Scientist: The surface in question spans a helix, neighboring strands and a loop on beta-glucosidase from Cannabis sativa, and a nanobody covers it.

The target sequence is: MKETCFEKFGEKVKHWITFNEPHIFSTQGYDLGLEAPGRCTFCKAGSSATEPYIVAHNLLLSHATAANIYTKNYKPKQKGSIGISLDVTWYEPASNSTADVEATKRAQDFQLGWFLDPLIFGDYPKSMKERVKKRLPVFSKFEASLVKGSLDFVGINHYTTYYAWNRTVALNDTLQDSGALTIRK

The starting nanobody is: QVQLVESGGGLVQAGGSLRLACIASGRTSSLEIMAWFRQAPGKEREFVAAIILSIGAAYYGESVKGRFTISRDNAKNTVYLQMNRLKPEDTAVYFCAALKTFSARFIRPDYLDFWGQGTQVTVSS

Predicted starting complex, target first:
Amino acid sequence: MKETCFEKFGEKVKHWITFNEPHIFSTQGYDLGLEAPGRCTFCKAGSSATEPYIVAHNLLLSHATAANIYTKNYKPKQKGSIGISLDVTWYEPASNSTADVEATKRAQDFQLGWFLDPLIFGDYPKSMKERVKKRLPVFSKFEASLVKGSLDFVGINHYTTYYAWNRTVALNDTLQDSGALTIRK
Amino acid sequence: QVQLVESGGGLVQAGGSLRLACIASGRTSSLEIMAWFRQAPGKEREFVAAIILSIGAAYYGESVKGRFTISRDNAKNTVYLQMNRLKPEDTAVYFCAALKTFSARFIRPDYLDFWGQGTQVTVSS
């Protein structure tokens, strides 16, 4: 599908965006169940413990594949650019305590770093790897090289700022995995 | 038309701290990313840290993660690098760099648009 679009529209479209707000898609569709396809642990179907991470991983690989095809086969002639658009929620610590400062970094990792760290470094944030463990998909060496630097630009859709603080919980969803509680500032 | 000026380098004992500053001047409203790189004698330029100016997100090279902190003051067009628990291996010329386009390739020196002249950091054992 994406390669057909590059062929048909590439002389007219000069700036491609592979996905818009993949964090929202992964979390609202598969963690919270608030948007299509409406999946979550307590919904009619789905698992908030695993599916948001699987969906996000597939989105990153799909993006990288499309970007690689475009850069190799179409960009030299069409002279365009390809990127991704990310939603960003910003977090500030609720207190100066070390625990809350660290929780704020984890909250940012589970929101922004989840998609941006693979694009910069070829791997997920360490905080996600440590807390999600085996439920977090792993990039092979080839996949990491494909994802790393797989774009010309990143679009930023910046929303509101939240306060974050440390908490310990037993539930397995993306918010609970971060170990951070948040509230709108 | 962007000029970058580093300051705060010097000699410090192992385990010590230094704070570098980079002041941007000129057409600074076009900048999306500011970064620190370093170069030891006979070595290639190594990514140290970067900050996305619009949102404040910070990224670090593996060798400095947990020890260095990059921060910004957009009102002063200034970026800081707080370097803690310094090691002799951190001895290098530290360069400020900037990029007009938010690209995920900012860790590669050849993608940066503007560079400062550098400031020497020497960590004695």
């Amino acid at each position: 599908m994406k390669e057909t679009c590059f062929e048909k529209f590439g002389e007219k479209v000069k700036h491609w965006i592979t996905f818009n707000e993949p964090h929202i898609f992964s979390t609202q569709g598969y963690d919270l169940g608030l948007e299509a396809p409406g999946r979550c642990t307590f919904c009619k179907a789905g698992s908030s413990a695993t599916e948001p991470y699987i969906v996000a991983h597939n989105l990153l690989l799909s993006h990288a594949t499309a970007a690689n095809i475009y850069t190799k086969n179409y960009k030299p002639k069409q002279k365009g650019s390809i990127g991704i658009s990310l939603d960003v929620t910003w977090y500030e610590p609720a207190s100066n305590s070390t625990a809350d400062v660290e929780a704020t970094k984890r909250a940012q990792d589970f929101q922004l770093g989840w998609f941006l760290d693979p694009l910069i470094f070829g791997d997920y944030p360490k905080s996600m790897k440590e807390r999600v463990k085996k439920r977090l998909p792993v990039f092979s060496k080839f996949e990491a090289s494909l994802v790393k630097g797989s774009l010309d630009f990143v679009g930023i859709n910046h929303y509101t700022t939240y306060y974050a603080w440390n908490r310990t919980v037993a539930l397995n969803d993306t918010l609970q995995d971060s170990g951070a509680l948040t509230i709108r500032k | 038309q962007v000029q970058l000026v580093e300051s705060g380098g010097g000699l410090v004992q192992a385990g010590g701290s230094l704070r570098l500053a980079c002041i941007a001047s000129g057409r600074t409203s076009s900048l999306e990313i500011m970064a620190w790189f370093r170069q030891a004698p006979g070595k290639e330029r190594e990514f140290v840290a970067a900050i996305i100016l619009s949102i404040g997100a910070a990224y670090y090279g593996e060798s400095v993660k947990g020890r260095f902190t990059i921060s910004r003051d957009n009102a002063k067009n200034t970026v800081y690098l707080q370097m803690n628990r310094l090691k002799p291996e951190d001895t290098a010329v530290y360069f400020c760099a900037a990029l007009k386009t938010f690209s995920a390739r900012f860790i590669r020196p050849d993608y940066l648009d503007f560079w400062g002249q550098g400031t020497q950091v020497t960590v004695s054992s």

How do they fit together?

Colleague: Every structure and outcome here is computed rather than measured, with each edit's effect inferred from how a model rates the predicted interface. Numbering is sequential along each chain, without an antibody scheme.

The binder's CDR3 loop lies across the target's helix residues Leu116, Leu119 and Ile120 and reaches its strand at Val154 and its loop around Asp152. CDR2 meets the target's Trp90, His158 and the same helix. Each candidate is compared with the incumbent, the best design so far.

Scientist: What happens with A104Y in CDR3?

Colleague: It brings a large predicted loss. The binder's Ala104 nestles against the target's Leu119, Ile120 and Leu151, whereas the tyrosine version cannot be placed reliably. A bulky ring probably doesn't fit that hydrophobic recess. The starting design stays.

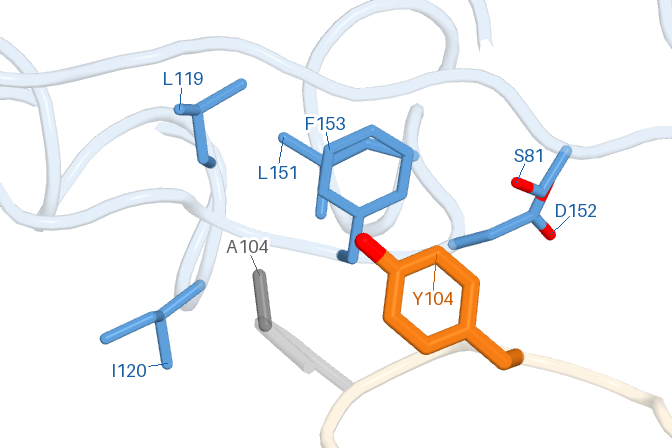
A104Y is overlaid on the earlier pose near target Leu119, Ile120 and Leu151, with the old side chain gray, the new one orange and target residues blue. In every panel, a dashed line is a polar contact in that particular model; only those that persist from model to model count as bonds in the text.

Scientist: And Y59R in CDR2?

Colleague: The calculation favors it. The binder's Tyr59 rests on the target's Leu116, Ile120 and Phe121. Arginine gives up Leu116, keeps the other contacts and forms a salt bridge with the target's Asp117. Its long hydrocarbon stem and charged tip seem to suit a helix with an acid beside hydrophobic residues. This becomes the incumbent.

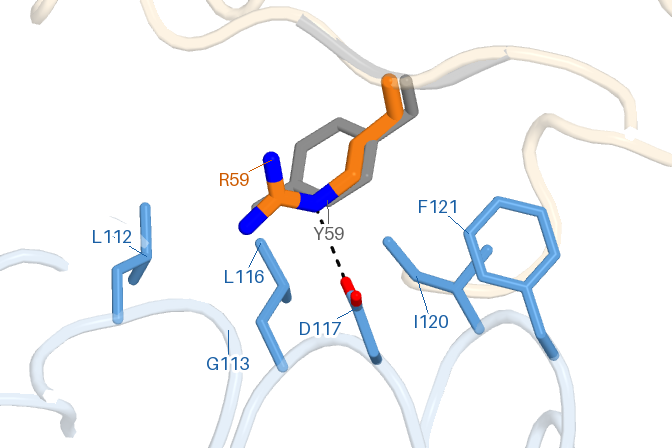
Y59R is shown with target Leu116, Asp117, Ile120 and Phe121.

Scientist: What about A104P?

Colleague: That is strongly disfavored. No dependable pose emerges, so we cannot see what replaces alanine's contacts with the target's Leu119, Ile120 and Leu151. Proline restricts the backbone, which this version of the binder may not accommodate. Ala104 remains for now.

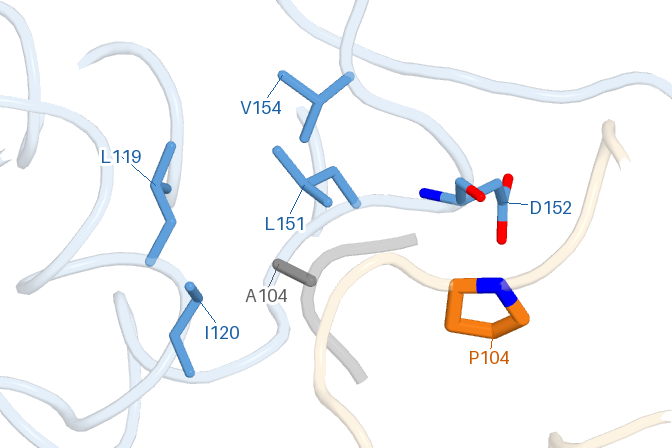
A104P is superimposed on the earlier pose beside target Leu119, Ile120 and Leu151.

Scientist: Take R105T with F106Y, both in CDR3.

Colleague: The pair is expected to reduce affinity sharply. The binder's Arg105 hydrogen-bonds to the target backbone at Gly149 and Leu151 and pairs with Asp152, despite the target's positive Lys75 nearby. The binder's Phe106 leans on the target's Ile120. Threonine is short and uncharged, and tyrosine adds a hydroxyl at a hydrophobic contact. Either could matter, and the binding pose is too uncertain to say which. Neither is kept.

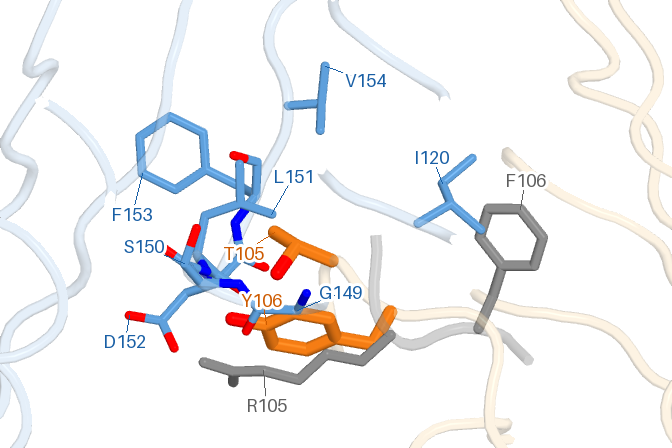
R105T and F106Y are overlaid on the earlier pose near target Ile120, Gly149, Leu151 and Asp152.

Scientist: How do F102M and R105K fare?

Colleague: The prediction is about level, so the incumbent holds. The binder's Phe102 touches the target's Leu116, Val154 and Ile156. Methionine retains only Val154, including their backbone hydrogen bond. Lysine still touches the target's Gly149 but loses arginine's hydrogen bonds and salt bridge, along with its closeness to Lys75. The binder's Ile55 also gains contact with target Ile156. These shifts may offset one another, and the bridge to Asp152 appears dispensable here.

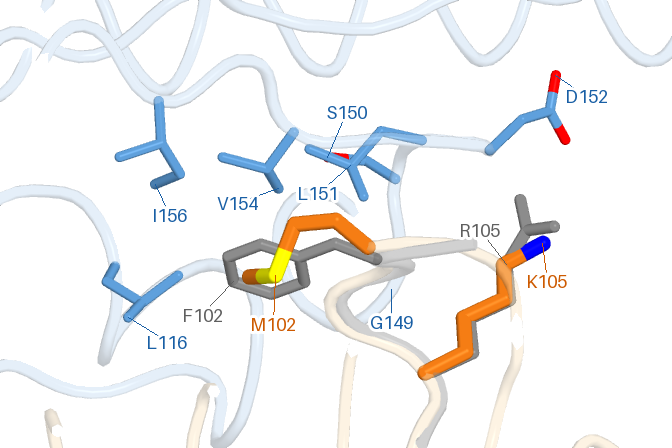
F102M and R105K appear with target Leu116, Gly149, Asp152, Val154 and Ile156.

Scientist: Suppose we make R59S.

Colleague: The predicted loss is large, and the model finds no convincing pose. Serine is probably too short to reach the target's Asp117 or cover Ile120 and Phe121. Tyrosine covers that hydrophobic pair without a charge, so reach seems to matter as well as the salt bridge. Arg59 stays.

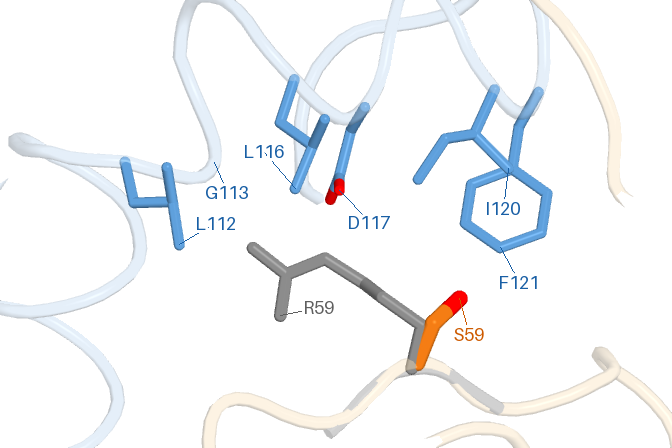
R59S is laid over the earlier pose beside target Asp117, Ile120 and Phe121.

Scientist: What does I107G do in CDR3?

Colleague: The calculation heavily disfavors it. The binder's Ile107 sits against the target's Ile120 and Phe121, while glycine makes no lasting contact. Removing the side chain likely uncovers that hydrophobic surface and may loosen the loop. The edit is dropped.

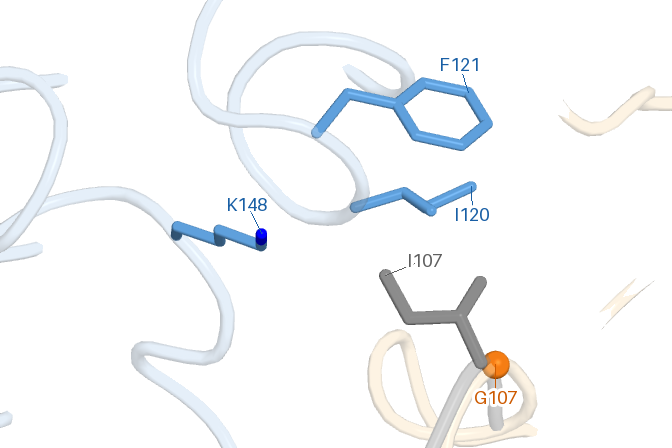
I107G is shown near target Ile120, Phe121 and Lys148.

Scientist: And G56K in CDR2?

Colleague: The predicted outcome is essentially unchanged. Glycine and lysine alike only graze the target's Trp90, so the new charge seems to find no partner. The binder's Ile55 picks up target Ile156 with no evident benefit. Gly56 stays.

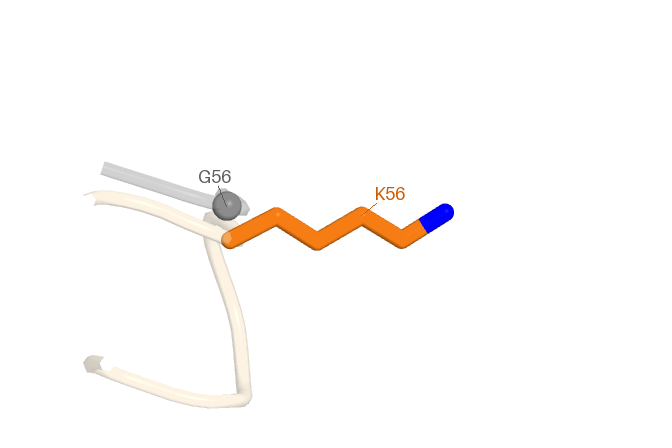
G56K is shown with no target residue near enough to draw.

Scientist: What comes of I107L?

Colleague: It is expected to enhance affinity and is carried forward. Leucine meets the same target residues as isoleucine, Ile120 and Phe121, but branches farther from the backbone. Over in CDR2, the binder's Ile55 gains a backbone hydrogen bond to the target's Trp90 and trades contact with Val88 for Ile156. The new shape may seat the whole binder a little differently, though the local contacts alone don't explain the gain.

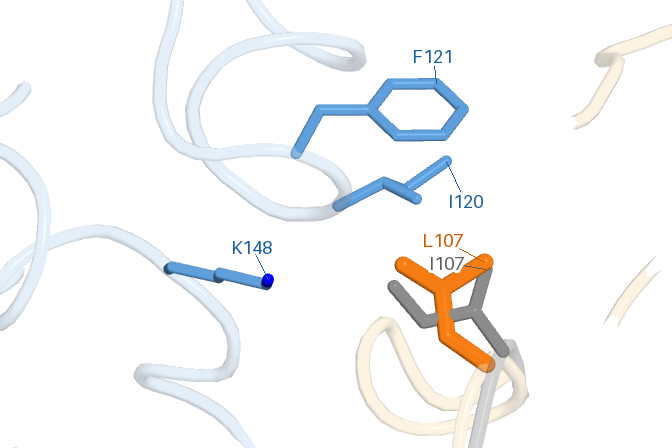
I107L appears beside target Ile120, Phe121 and Lys148.

Scientist: How about S54Q in CDR2?

Colleague: The calculation is roughly indifferent. The binder's Ser54 only brushes the target's Ile156, and the longer glutamine settles against it. However, the binder's Ile55 loses that same contact, so this looks like an even exchange. The incumbent stands.

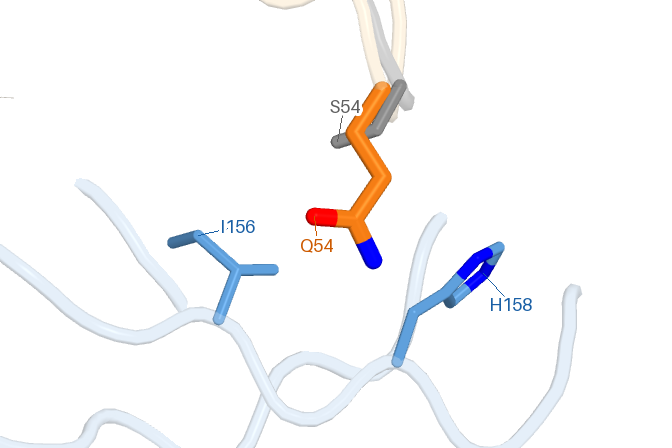
S54Q is shown with target Ile156 and His158.

Scientist: And S54Q together with A104P?

Colleague: That gives a predicted gain and a new incumbent. Gln54 again meets the target's Ile156. Pro104 keeps alanine's contacts with the target's Leu119, Ile120 and Leu151 and adds Phe153 and Val154. Next door, the binder's Ser103 gains a hydrogen bond to the backbone of target Asp152. The compact ring plausibly fills the recess and steadies the loop.

Yet A104P alone is strongly disfavored in the earlier design, which has neither Leu107 nor Gln54, and S54Q alone is neutral. Proline's effect appears to depend on the rest of the binder, and we cannot tell which difference permits it.

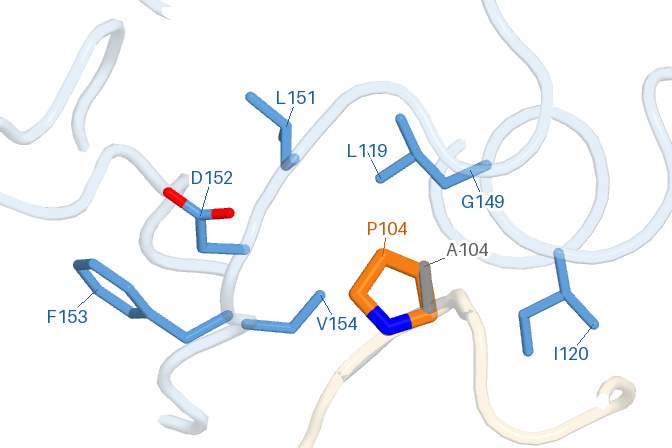
A104P is shown among target Leu119, Ile120, Leu151, Phe153 and Val154.

Scientist: What about the binder edits A58P and L112S?

Colleague: There is no appreciable predicted change. Neither position 58 in CDR2 nor 112 in CDR3 holds a steady contact with the target, before or after. The binder's Ile55 loses target Ile156, and its Ser103 loses the hydrogen bond to target Asp152, suggesting that neither interaction is essential. Both edits are left behind.

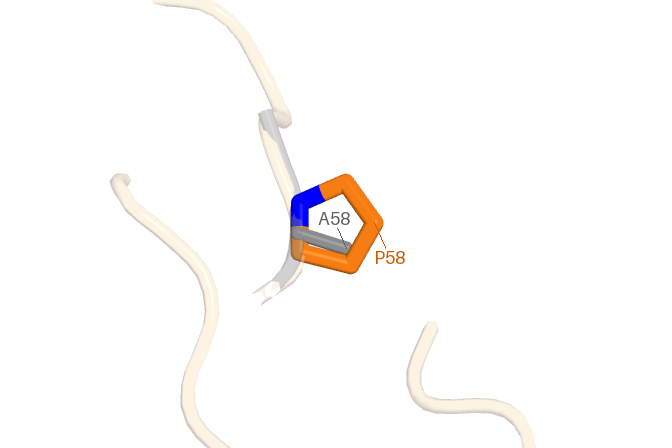
A58P is pictured without target residues, as none lies close enough.

Scientist: Consider F102L with S103R.

Colleague: They yield a predicted loss and are set aside. Leucine preserves phenylalanine's contacts with the target's Leu116, Val154 and Ile156, including the backbone bond. Arg103 loses serine's hydrogen bond and scarcely reaches the target's Asp152, forming no salt bridge. The binder's Gln54 also leaves target Ile156, and its Arg105 is no longer close to target Lys75. Leucine's smaller surface or arginine's bulk could be responsible, but the edits aren't separated.

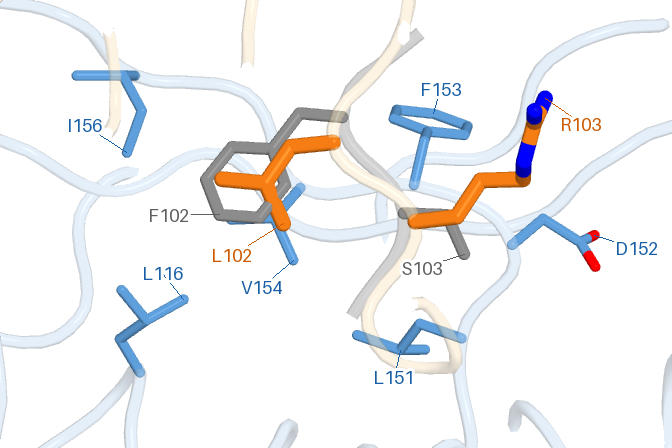
F102L and S103R appear with target Leu116, Asp152, Val154 and Ile156.

Scientist: What is the result for Q54M with R105W?

Colleague: A steep drop in affinity is expected, so the incumbent remains. Methionine keeps glutamine's contact with the target's Ile156. Tryptophan touches the target's Gly149 and hydrogen-bonds to the Leu151 backbone, but loses arginine's bond to Gly149 and its bridge to Asp152. The binder's Pro104 shifts toward target Gly149 and away from Leu119 and Phe153, while its Ile55 loses target Ile156. The large ring may be displacing CDR3, although Q54M could contribute.

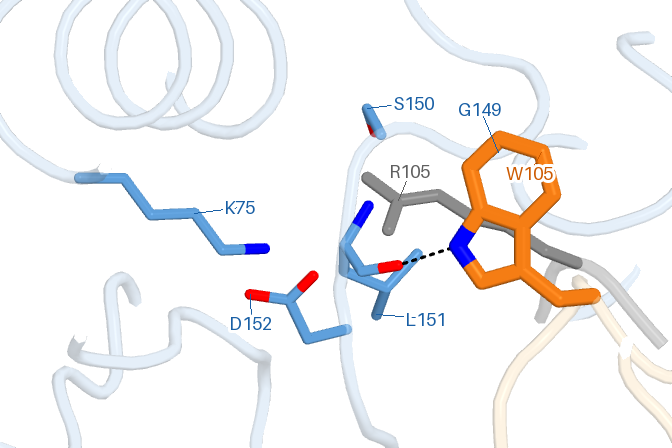
R105W is shown near target Lys75, Gly149, Leu151 and Asp152.

Scientist: And A58P by itself?

Colleague: It comes out about even in the calculation and isn't adopted. Neither alanine nor proline engages the target consistently, so this position seems to tolerate a stiffer backbone without profiting from it.

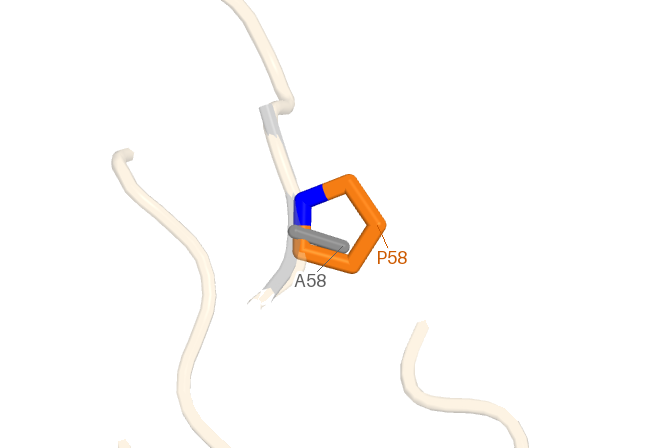
A58P is shown with no target residue within drawing range.

Scientist: What happens with R59Y and F106W?

Colleague: This pair is strongly disfavored and is not kept. Tyrosine touches the target's Leu116, Ile120 and Phe121 but gives up the salt bridge to Asp117. Tryptophan rests on the target's Ile120, as phenylalanine does. The binder's Ile55 and Pro104 lose target Ile156 and Phe153, respectively. The earlier preference for Arg59 suggests that reversing it costs something, and the larger ring at 106 may add to that.

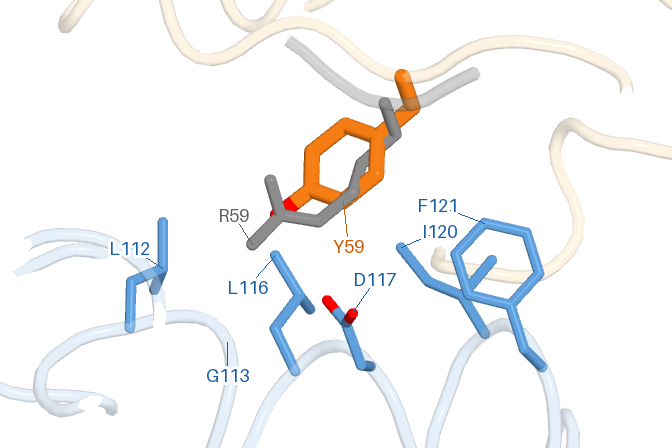
R59Y appears beside target Leu116, Asp117, Ile120 and Phe121.

Scientist: Which design is best overall?

Colleague: The one carrying S54Q, Y59R, A104P and I107L. It shows a large predicted gain over the start, with moderate confidence in the modelled interface. Its unedited framework residue Glu62 also forms a salt bridge with the target's Lys126.

Its sequence is: QVQLVESGGGLVQAGGSLRLACIASGRTSSLEIMAWFRQAPGKEREFVAAIILQIGAARYGESVKGRFTISRDNAKNTVYLQMNRLKPEDTAVYFCAALKTFSPRFLRPDYLDFWGQGTQVTVSS

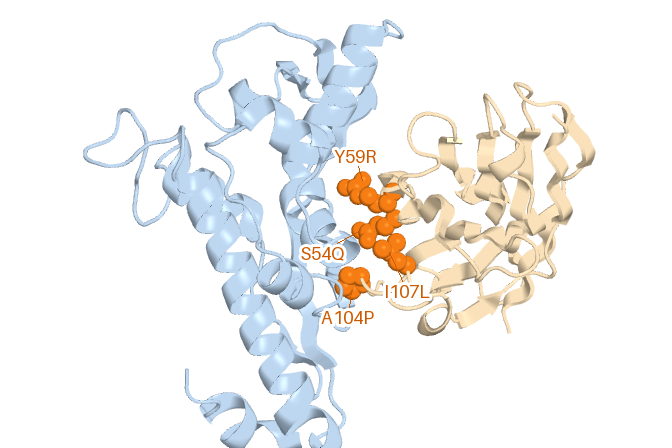
The whole final complex shows the target in pale blue, the binder in pale orange and the side chains that differ from the start as orange spheres.

Scientist: So what does this target want from a binder?

Colleague: The predictions favor hydrophobic cover for the target's Ile120 and Phe121, with leucine preferred at binder position 107, and a long, positive side chain at 59 reaching the target's Asp117. Serine at 59 and glycine at 107 are strongly disfavored.

At binder position 104 they favor something compact: alanine, or proline in the design that also has Gln54 and Leu107, but not tyrosine. A hydrophobic residue at 102 lies along the target's strand, bonded backbone to backbone with Val154, and phenylalanine is never bettered there.

Arg105 and Phe106 are the safer choices at their positions. A candidate with Lys105 holds level, while those with threonine or tryptophan at 105, or tyrosine or tryptophan at 106, fare much worse, though always with a second edit. The substitutions at peripheral positions 56, 58 and 112 offer little. Above all, the predictions favor side chains sized to this patch, judged in the context of the whole binder.